Client: The target is the PB1 domain of rice auxin-responsive protein IAA9: ANYVKVKKEGDAIGRKVDLALHSSYDELAATLARMFPTNDHQGEKKMANDDHGDAAGPVVTYEDGDGDWMLVGDVPWDDFARSVKRLKILG

The starting antibody Fv, numbered sequentially along each chain, is: VH: QVQLQQPGAELVMPGASVKLSCKASGYDFTRYTYHWVKQRPGEGLEWIGEIIPVLDKINDNQKFKGKATLTVDKSSSTAYMQLSSLTSEDSAVYYCARTKAPSWGGNEIEYWGQGTSVTVSS VL: DIQMTQSPSSLSASLGGKVTITCKASQDIYNRLAWYQHKPGKGPRLLIHYASTLQPGIPSRFSGSGSGRDYSFSISNLEPVDIATYYCLQSYSGRTFGAGTKLELK

A model of the two together, with the target as the first chain:
Amino acid sequence: ANYVKVKKEGDAIGRKVDLALHSSYDELAATLARMFPTNDHQGEKKMANDDHGDAAGPVVTYEDGDGDWMLVGDVPWDDFARSVKRLKILG
Amino acid sequence: QVQLQQPGAELVMPGASVKLSCKASGYDFTRYTYHWVKQRPGEGLEWIGEIIPVLDKINDNQKFKGKATLTVDKSSSTAYMQLSSLTSEDSAVYYCARTKAPSWGGNEIEYWGQGTSVTVSS
Amino acid sequence: DIQMTQSPSSLSASLGGKVTITCKASQDIYNRLAWYQHKPGKGPRLLIHYASTLQPGIPSRFSGSGSGRDYSFSISNLEPVDIATYYCLQSYSGRTFGAGTKLELK
Repeated sequence: ANYVKVKKEGDAIGRKVDLALHSSYDELAATLARMFPTNDHQGEKKMANDDHGDAAGPVVTYEDGDGDWMLVGDVPWDDFARSVKRLKILG
Repeated sequence: QVQLQQPGAELVMPGASVKLSCKASGYDFTRYTYHWVKQRPGEGLEWIGEIIPVLDKINDNQKFKGKATLTVDKSSSTAYMQLSSLTSEDSAVYYCARTKAPSWGGNEIEYWGQGTSVTVSS
Repeated sequence: DIQMTQSPSSLSASLGGKVTITCKASQDIYNRLAWYQHKPGKGPRLLIHYASTLQPGIPSRFSGSGSGRDYSFSISNLEPVDIATYYCLQSYSGRTFGAGTKLELK
């Protein structure tokens, strides 16, 4: 197990994600979408941190092992999974 | 339809400062990382630094500490770089650029402006 | 600071031919390497990321390979549109461009 705390900005309650059950950013994005549903994503399958300039999903950030905040997706998955301390969903 | 609009040219005096602009359009400005890259005439590309608007975070090349200052104006979807204490060494084309979406473990620079040609002359 | 040594500095090759450009990092960069094409008057164009992954829309005659410190980039079936300067860029720690390779056709 590799539990990481996740909090959406503006929500009082955080959640936990077991990263050991995930092997890619796509899997993580799907999990986060289920945990923090929004009205905007109900009809679209490409709402996570997509590379399209008009993507509708929220920005996801993380705190790394050195305490620096980074954008989710900035490093290969294995490096991310080893270094992430917690996640924050903005906006 | 991602666009990064830069002025074509700036003519400036030695010792002065100049603030270069990079106007984004066609997407949500704050989701991405913005980079600045220098190219002197006849020379290669040189990374100056990056700014991440949602984090209010700057990472820069130590070589440009004290020379380049990166900022953003989120309300106008514009990234800025101020160059100070200009000398002939600062005469170059300066590109702004934006990363790919943060997916698949990479944040490679993908979209580039056309560049601003800065000429420092006395 | 990570230094990138790109070779050669210039190439001259025939239409339909193949060229190979190399970049060597001063330390392991774990495939955090991209290749760019740069033509005068335009911003650079991303061709390959993560050492070997071709960008959408880039012809398959462009390829990249390598790992650790040693990376290669090749163009096969050269066309006149390939006249440009090519750069590697490491993104493991900060960003460092190679010095560039100017490609000319005979």

Consultant: Every structure and binding effect here is computed, not measured.

Client: What does heavy-chain proline 102 to tyrosine do? This CDR-H3 proline rests against the target's Asn49 and Gly73.

Consultant: The ranking is essentially unchanged, so the starting design remains the reference. The pose shifts, bringing the tyrosine against target Val59 and heavy-chain Trp104 against target Leu28. Gains and losses may cancel.

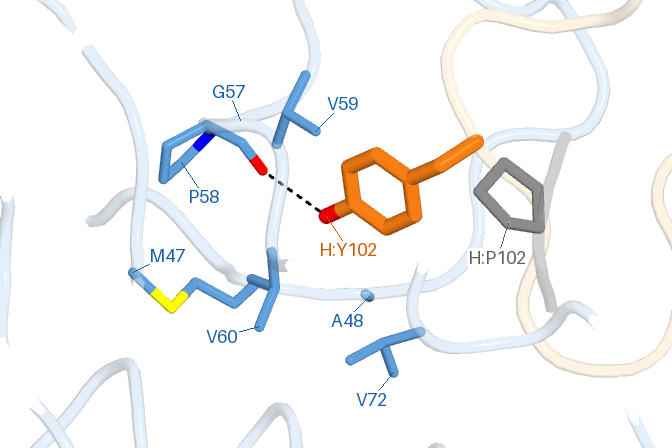
Heavy-chain proline 102 to tyrosine near target Val59, with the old side chain gray, the new orange and target residues blue. Dashes in these pictures mark polar contacts in a single prediction; the text goes by what most predictions agree on, which may be fewer bonds.

Client: And heavy-chain isoleucine 52 to arginine, in CDR-H2, where it touches target Leu71?

Consultant: The modelled interface improves, making this the reference. Arginine keeps Leu71 and forms a salt bridge with target Asp74, while the pose shifts and heavy-chain Ser103 gains hydrogen bonds to target Asn49 and Val60. Pairing opposite charges probably helps in this setting.

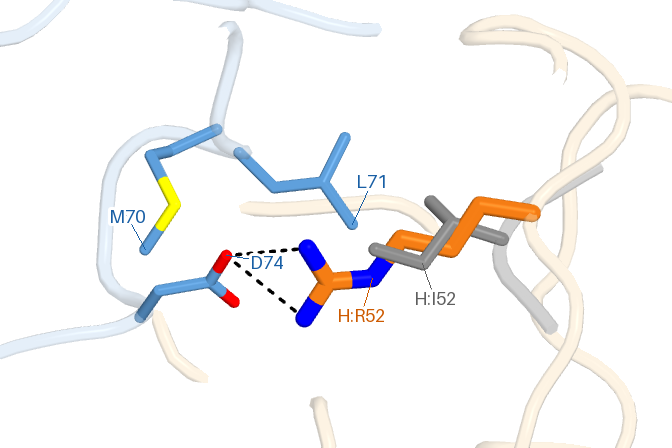
Heavy-chain isoleucine 52 to arginine, with target Leu71 and Asp74.

Client: Take heavy-chain arginine 52 to alanine, lysine 57 to leucine, lysine 100 to arginine and glycine 106 to asparagine together. Besides Arg52's contacts, Lys57 hydrogen-bonds to target Trp69's backbone, Lys100 meets target Gly53, and Gly106 grazes target Asn49.

Consultant: That scores far below the reference, with no reliable placement. Alanine and leucine cannot make the old polar contacts, but no single swap can be blamed.

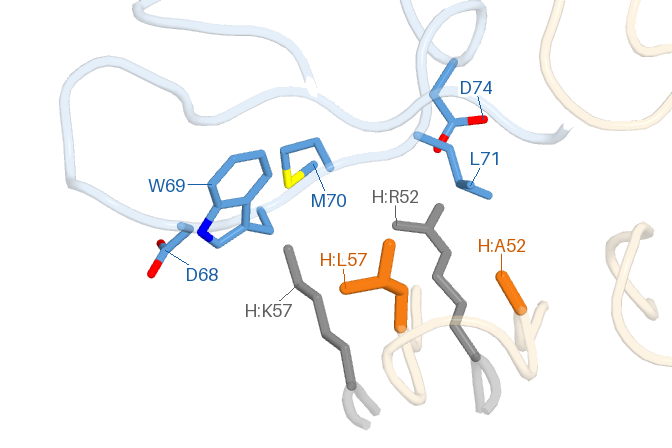
Heavy-chain lysine 57 to leucine and arginine 52 to alanine, with target Trp69, Leu71 and Asp74.

Client: What about light-chain tyrosine 30 to arginine? It sits in CDR-L1, against target Pro76.

Consultant: It ranks better and becomes the reference. Arginine retains Pro76 and adds salt bridges to target Asp78 and Asp79. This acidic helical patch seems to suit a positive charge, despite target Arg82 nearby.

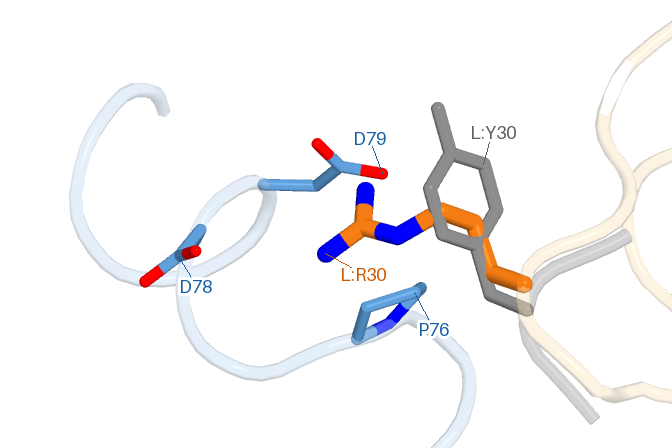
Light-chain tyrosine 30 to arginine, with target Pro76, Asp78 and Asp79.

Client: Next is heavy-chain alanine 101 to glycine, in CDR-H3, touching target Asn49.

Consultant: The modelled interface deteriorates sharply. Glycine hardly reaches Asn49, and heavy-chain Ser103 and Trp104 lose hydrogen bonds to target Val60 and Asn49, respectively. Alanine's methyl may steady this particular loop arrangement.

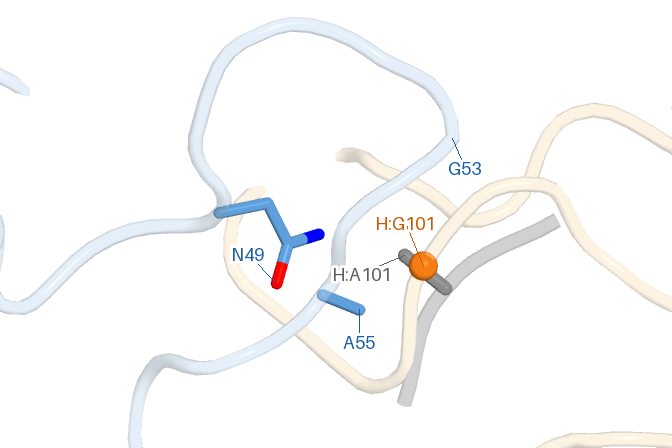
Heavy-chain alanine 101 to glycine, with target Asn49.

Client: Suppose we combine heavy-chain tyrosine 32 to arginine, valine 54 to isoleucine and serine 103 to histidine with light-chain proline 56 to lysine. Tyr32 brushes target Ala55, Val54 skims target Val59, Leu71 and Leu90, Ser103 bonds to target Asn49 and Val60, and Pro56 has no consistent partner.

Consultant: By the model, this is far less likely to bind, and its position is uncertain. Histidine might crowd the serine's site, though the trial cannot separate the swaps.

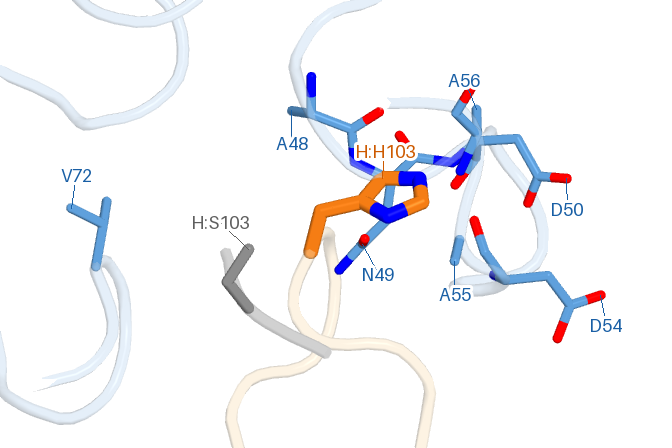
Heavy-chain serine 103 to histidine, overlaid on the earlier pose near target Asn49.

Client: How does heavy-chain glycine 105 to serine fare? The glycine lightly touches target Asn49, Val72 and Gly73.

Consultant: It ranks worse. Serine only brushes Gly73, and heavy-chain Ser103 and Trp104 lose their backbone hydrogen bonds to Asn49. This loop conformation may depend on glycine's flexibility.

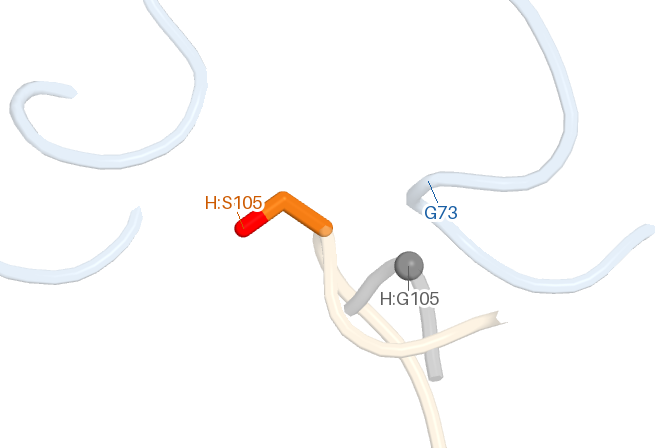
Heavy-chain glycine 105 to serine, with target Gly73.

Client: What if we take heavy-chain arginine 52 to isoleucine again? It currently engages target Leu71 and Asp74.

Consultant: That is predicted to impair binding greatly. Leu71 contact survives, but the salt bridge goes, along with heavy-chain Ser103's hydrogen bonds and Trp104's contact with target Leu28. Arginine seems to help position this version of CDR-H3.

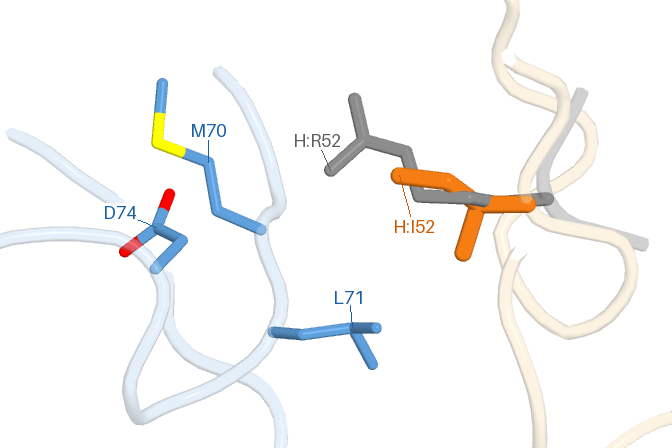
Heavy-chain arginine 52 to isoleucine, with target Leu71 and Asp74.

Client: And heavy-chain asparagine 107 to valine, a CDR-H3 residue just grazing target Asp74?

Consultant: It scores far below the reference. Valine skims target Gly73 and Asp74, while light-chain Arg30 loses its bridge to target Asp78. The slight local contacts don't explain so large a drop.

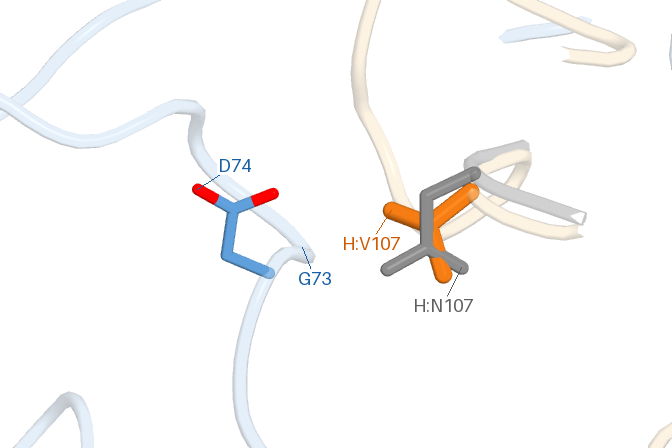
Heavy-chain asparagine 107 to valine, with target Gly73 and Asp74.

Client: Consider heavy-chain proline 102 to leucine. Here the proline only brushes target Ala55, Val59 and Leu71.

Consultant: The design ranks far worse and has no dependable pose. Proline's ring may shape this loop, although tyrosine's tolerance in the starting design shows it isn't always required.

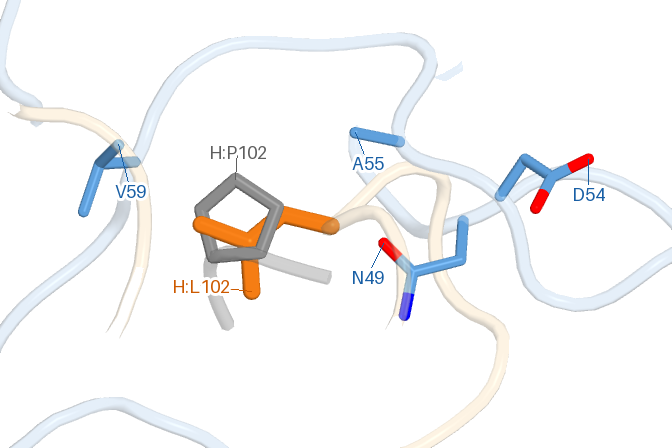
Heavy-chain proline 102 to leucine, overlaid on the earlier pose near target Ala55 and Val59.

Client: What about heavy-chain arginine 31 to lysine? This CDR-H1 residue lies against target Val59 and hydrogen-bonds to target Gly57's backbone.

Consultant: The modelled interface deteriorates badly. Lysine keeps Val59 but loses Gly57, and hydrogen bonds from heavy-chain Trp104 and light-chain Tyr92 disappear too. Arginine's reach and branched tip apparently matter beyond its charge.

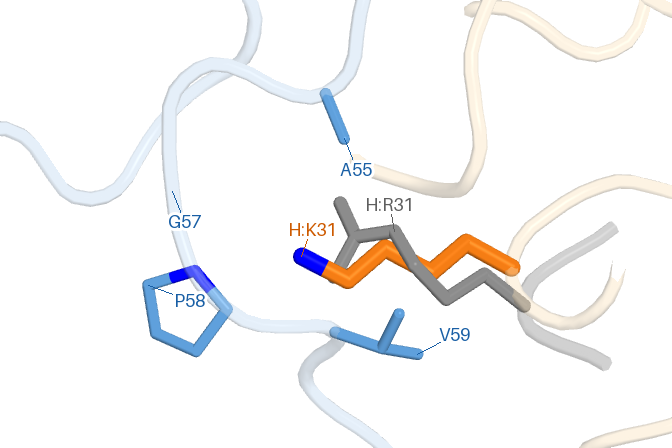
Heavy-chain arginine 31 to lysine, with target Gly57 and Val59.

Client: And heavy-chain alanine 101 to valine, at the contact with target Asn49?

Consultant: It scores below the reference. Valine touches Asn49 and also target Gly53, but hydrogen bonds from heavy-chain Trp104 to Asn49 and light-chain Tyr92 to target Asp79 vanish. With glycine also unfavorable, alanine seems the best size for this arrangement.

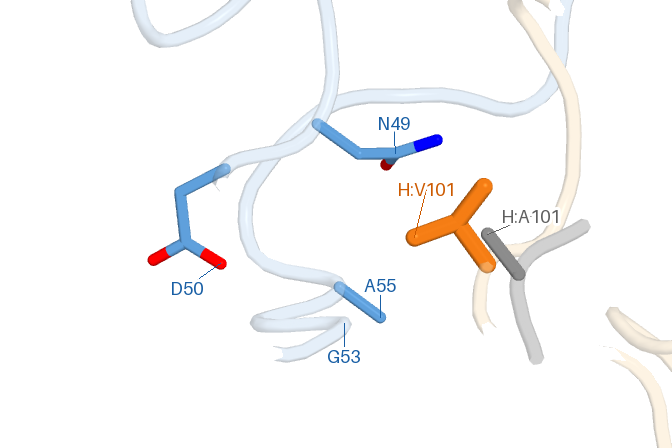
Heavy-chain alanine 101 to valine, with target Asn49 and Gly53.

Client: Now combine heavy-chain leucine 55 to phenylalanine, lysine 100 to arginine and proline 102 to glycine with light-chain arginine 30 to phenylalanine. Leu55 nestles against target Thr61, Trp69, Met70 and Leu71. Lys100 grazes target Gly53 and Asp54, Pro102 has its light contacts, and Arg30 its salt bridges.

Consultant: The combination is predicted to impair binding severely. Heavy-chain Phe55 loses Met70 and Leu71, light-chain Phe30 keeps target Pro76 without the salt bridges, and the other new residues touch only lightly. Poorer fit and lost charge pairing could both contribute.

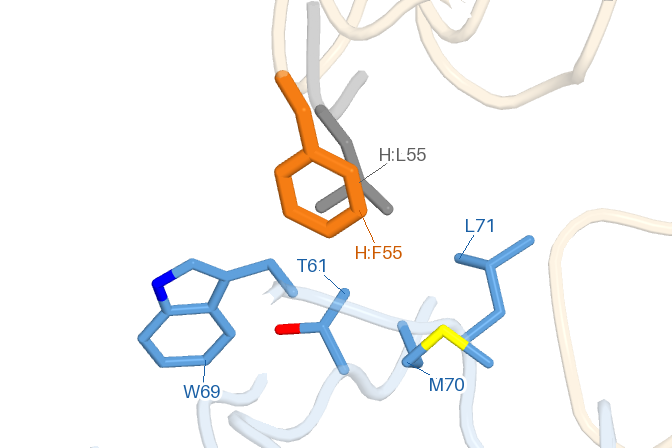
Heavy-chain leucine 55 to phenylalanine, with target Thr61, Trp69, Met70 and Leu71.

Client: Take heavy-chain arginine 52 to isoleucine, alanine 101 to glycine, glycine 105 to serine and glutamate 108 to aspartate together. Arg52 engages target Leu71 and Asp74, Ala101 and Gly105 adjoin target Asn49, and Glu108 has no stable contact.

Consultant: This ranks better and becomes the reference, although the first three swaps each rank worse alone. Ile52 keeps Leu71, Gly101 brushes target Asp50 and Asp51, and Asp108 has no steady partner. Ser105 hydrogen-bonds to Asp50 and heavy-chain Tyr111 to target His52, while backbone bonds to Asn49 disappear. CDR-H3 seems to find another way of holding the target's loop, but no individual swap earns the credit.

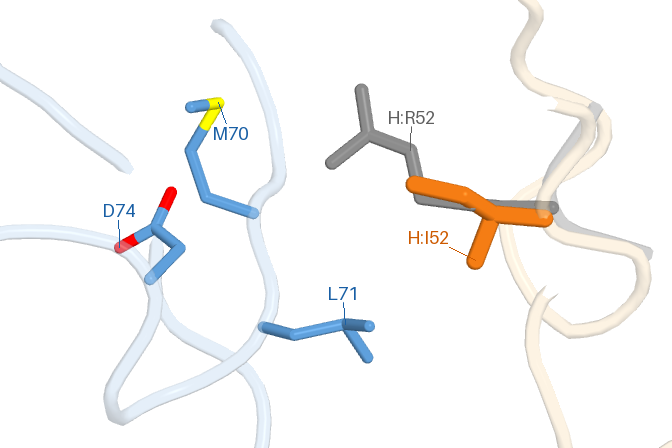
Heavy-chain arginine 52 to isoleucine, with target Leu71 and Asp74.

Client: What does heavy-chain arginine 98 to tyrosine do? It sits at the base of CDR-H3, just reaching target His52.

Consultant: It ranks far worse, and the model cannot place it reliably. So faint a contact explains little; arginine may instead support the loop's shape.

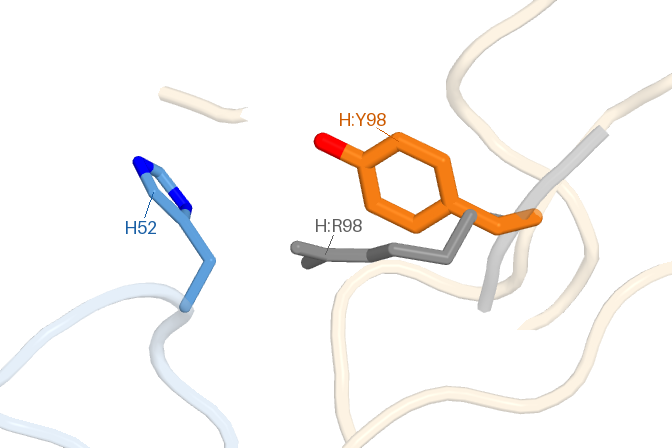
Heavy-chain arginine 98 to tyrosine, overlaid on the earlier pose near target His52.

Client: And heavy-chain serine 103 to leucine, where serine hydrogen-bonds to target Val60's backbone?

Consultant: Binding becomes much less likely, by the model, with no trustworthy pose. Leucine is bulkier and lacks a hydroxyl, suggesting this site prefers something small and polar.

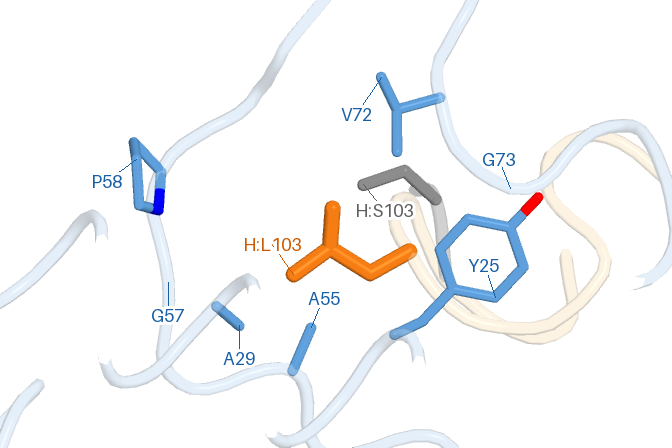
Heavy-chain serine 103 to leucine, with target Tyr25, Pro58 and Val72.

Client: How about heavy-chain lysine 100 to proline? It skims target Asp50, Asp51 and His52.

Consultant: It scores far below the reference. The pose shifts and proline grazes target Asp51 and Asp74. Heavy-chain Thr33, Thr99 and Gly101 gain hydrogen bonds to Asp74, but contacts with target Gly53, Val59 and Leu71 are lost. Proline may distort the loop, and it removes a positive charge beside acidic residues.

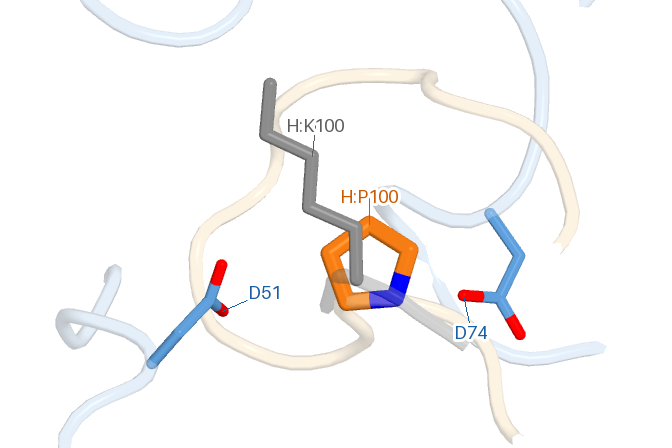
Heavy-chain lysine 100 to proline near target Asp51 and Asp74, with the old binder overlaid on the new pose.

Client: Which design is best overall?

Consultant: The one carrying light-chain tyrosine 30 to arginine with heavy-chain alanine 101 to glycine, glycine 105 to serine and glutamate 108 to aspartate. It ranks far better than the start, with a confidently predicted interface: VH: QVQLQQPGAELVMPGASVKLSCKASGYDFTRYTYHWVKQRPGEGLEWIGEIIPVLDKINDNQKFKGKATLTVDKSSSTAYMQLSSLTSEDSAVYYCARTKGPSWSGNDIEYWGQGTSVTVSS VL: DIQMTQSPSSLSASLGGKVTITCKASQDIRNRLAWYQHKPGKGPRLLIHYASTLQPGIPSRFSGSGSGRDYSFSISNLEPVDIATYYCLQSYSGRTFGAGTKLELK

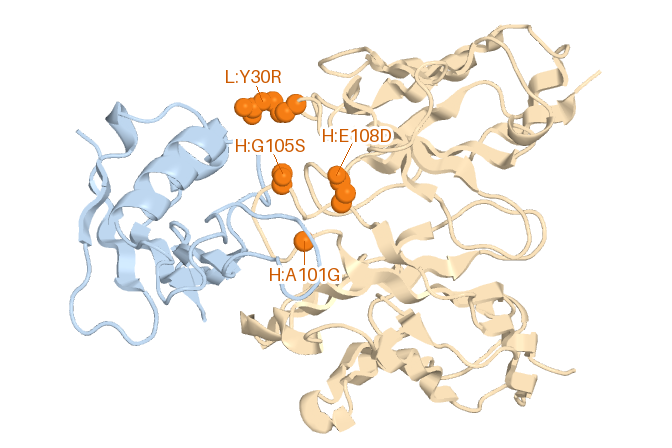
The final complex, with the target pale blue, the binder pale orange and side chains differing from the start as orange spheres.

Client: So what does this target want?

Consultant: The predictions favor a large aromatic at heavy-chain 104, where tryptophan, never swapped, lies among target Tyr25, Leu28, Leu32, Val60 and Val72. Aliphatic heavy-chain Ile52, Val54 and Leu55 cover the surface around target Trp69, Leu71 and Leu90.

Around these contacts, they favor a positive charge at light-chain 30 for target Asp78 and Asp79, and hydrogen-bond donors facing target backbone: heavy-chain Arg31 for Gly57, Lys57 for Trp69 and a small Ser103 for Val60. Heavy-chain Ser105 and Tyr111 supply polar partners for target Asp50 and His52.

They disfavor lysine at heavy-chain 31, tyrosine at 98, proline at 100, leucine at 102 or 103, and valine at 101 or 107. Heavy-chain 52, 101 and 105 are best judged together, since their predicted preferences depend on the surrounding swaps.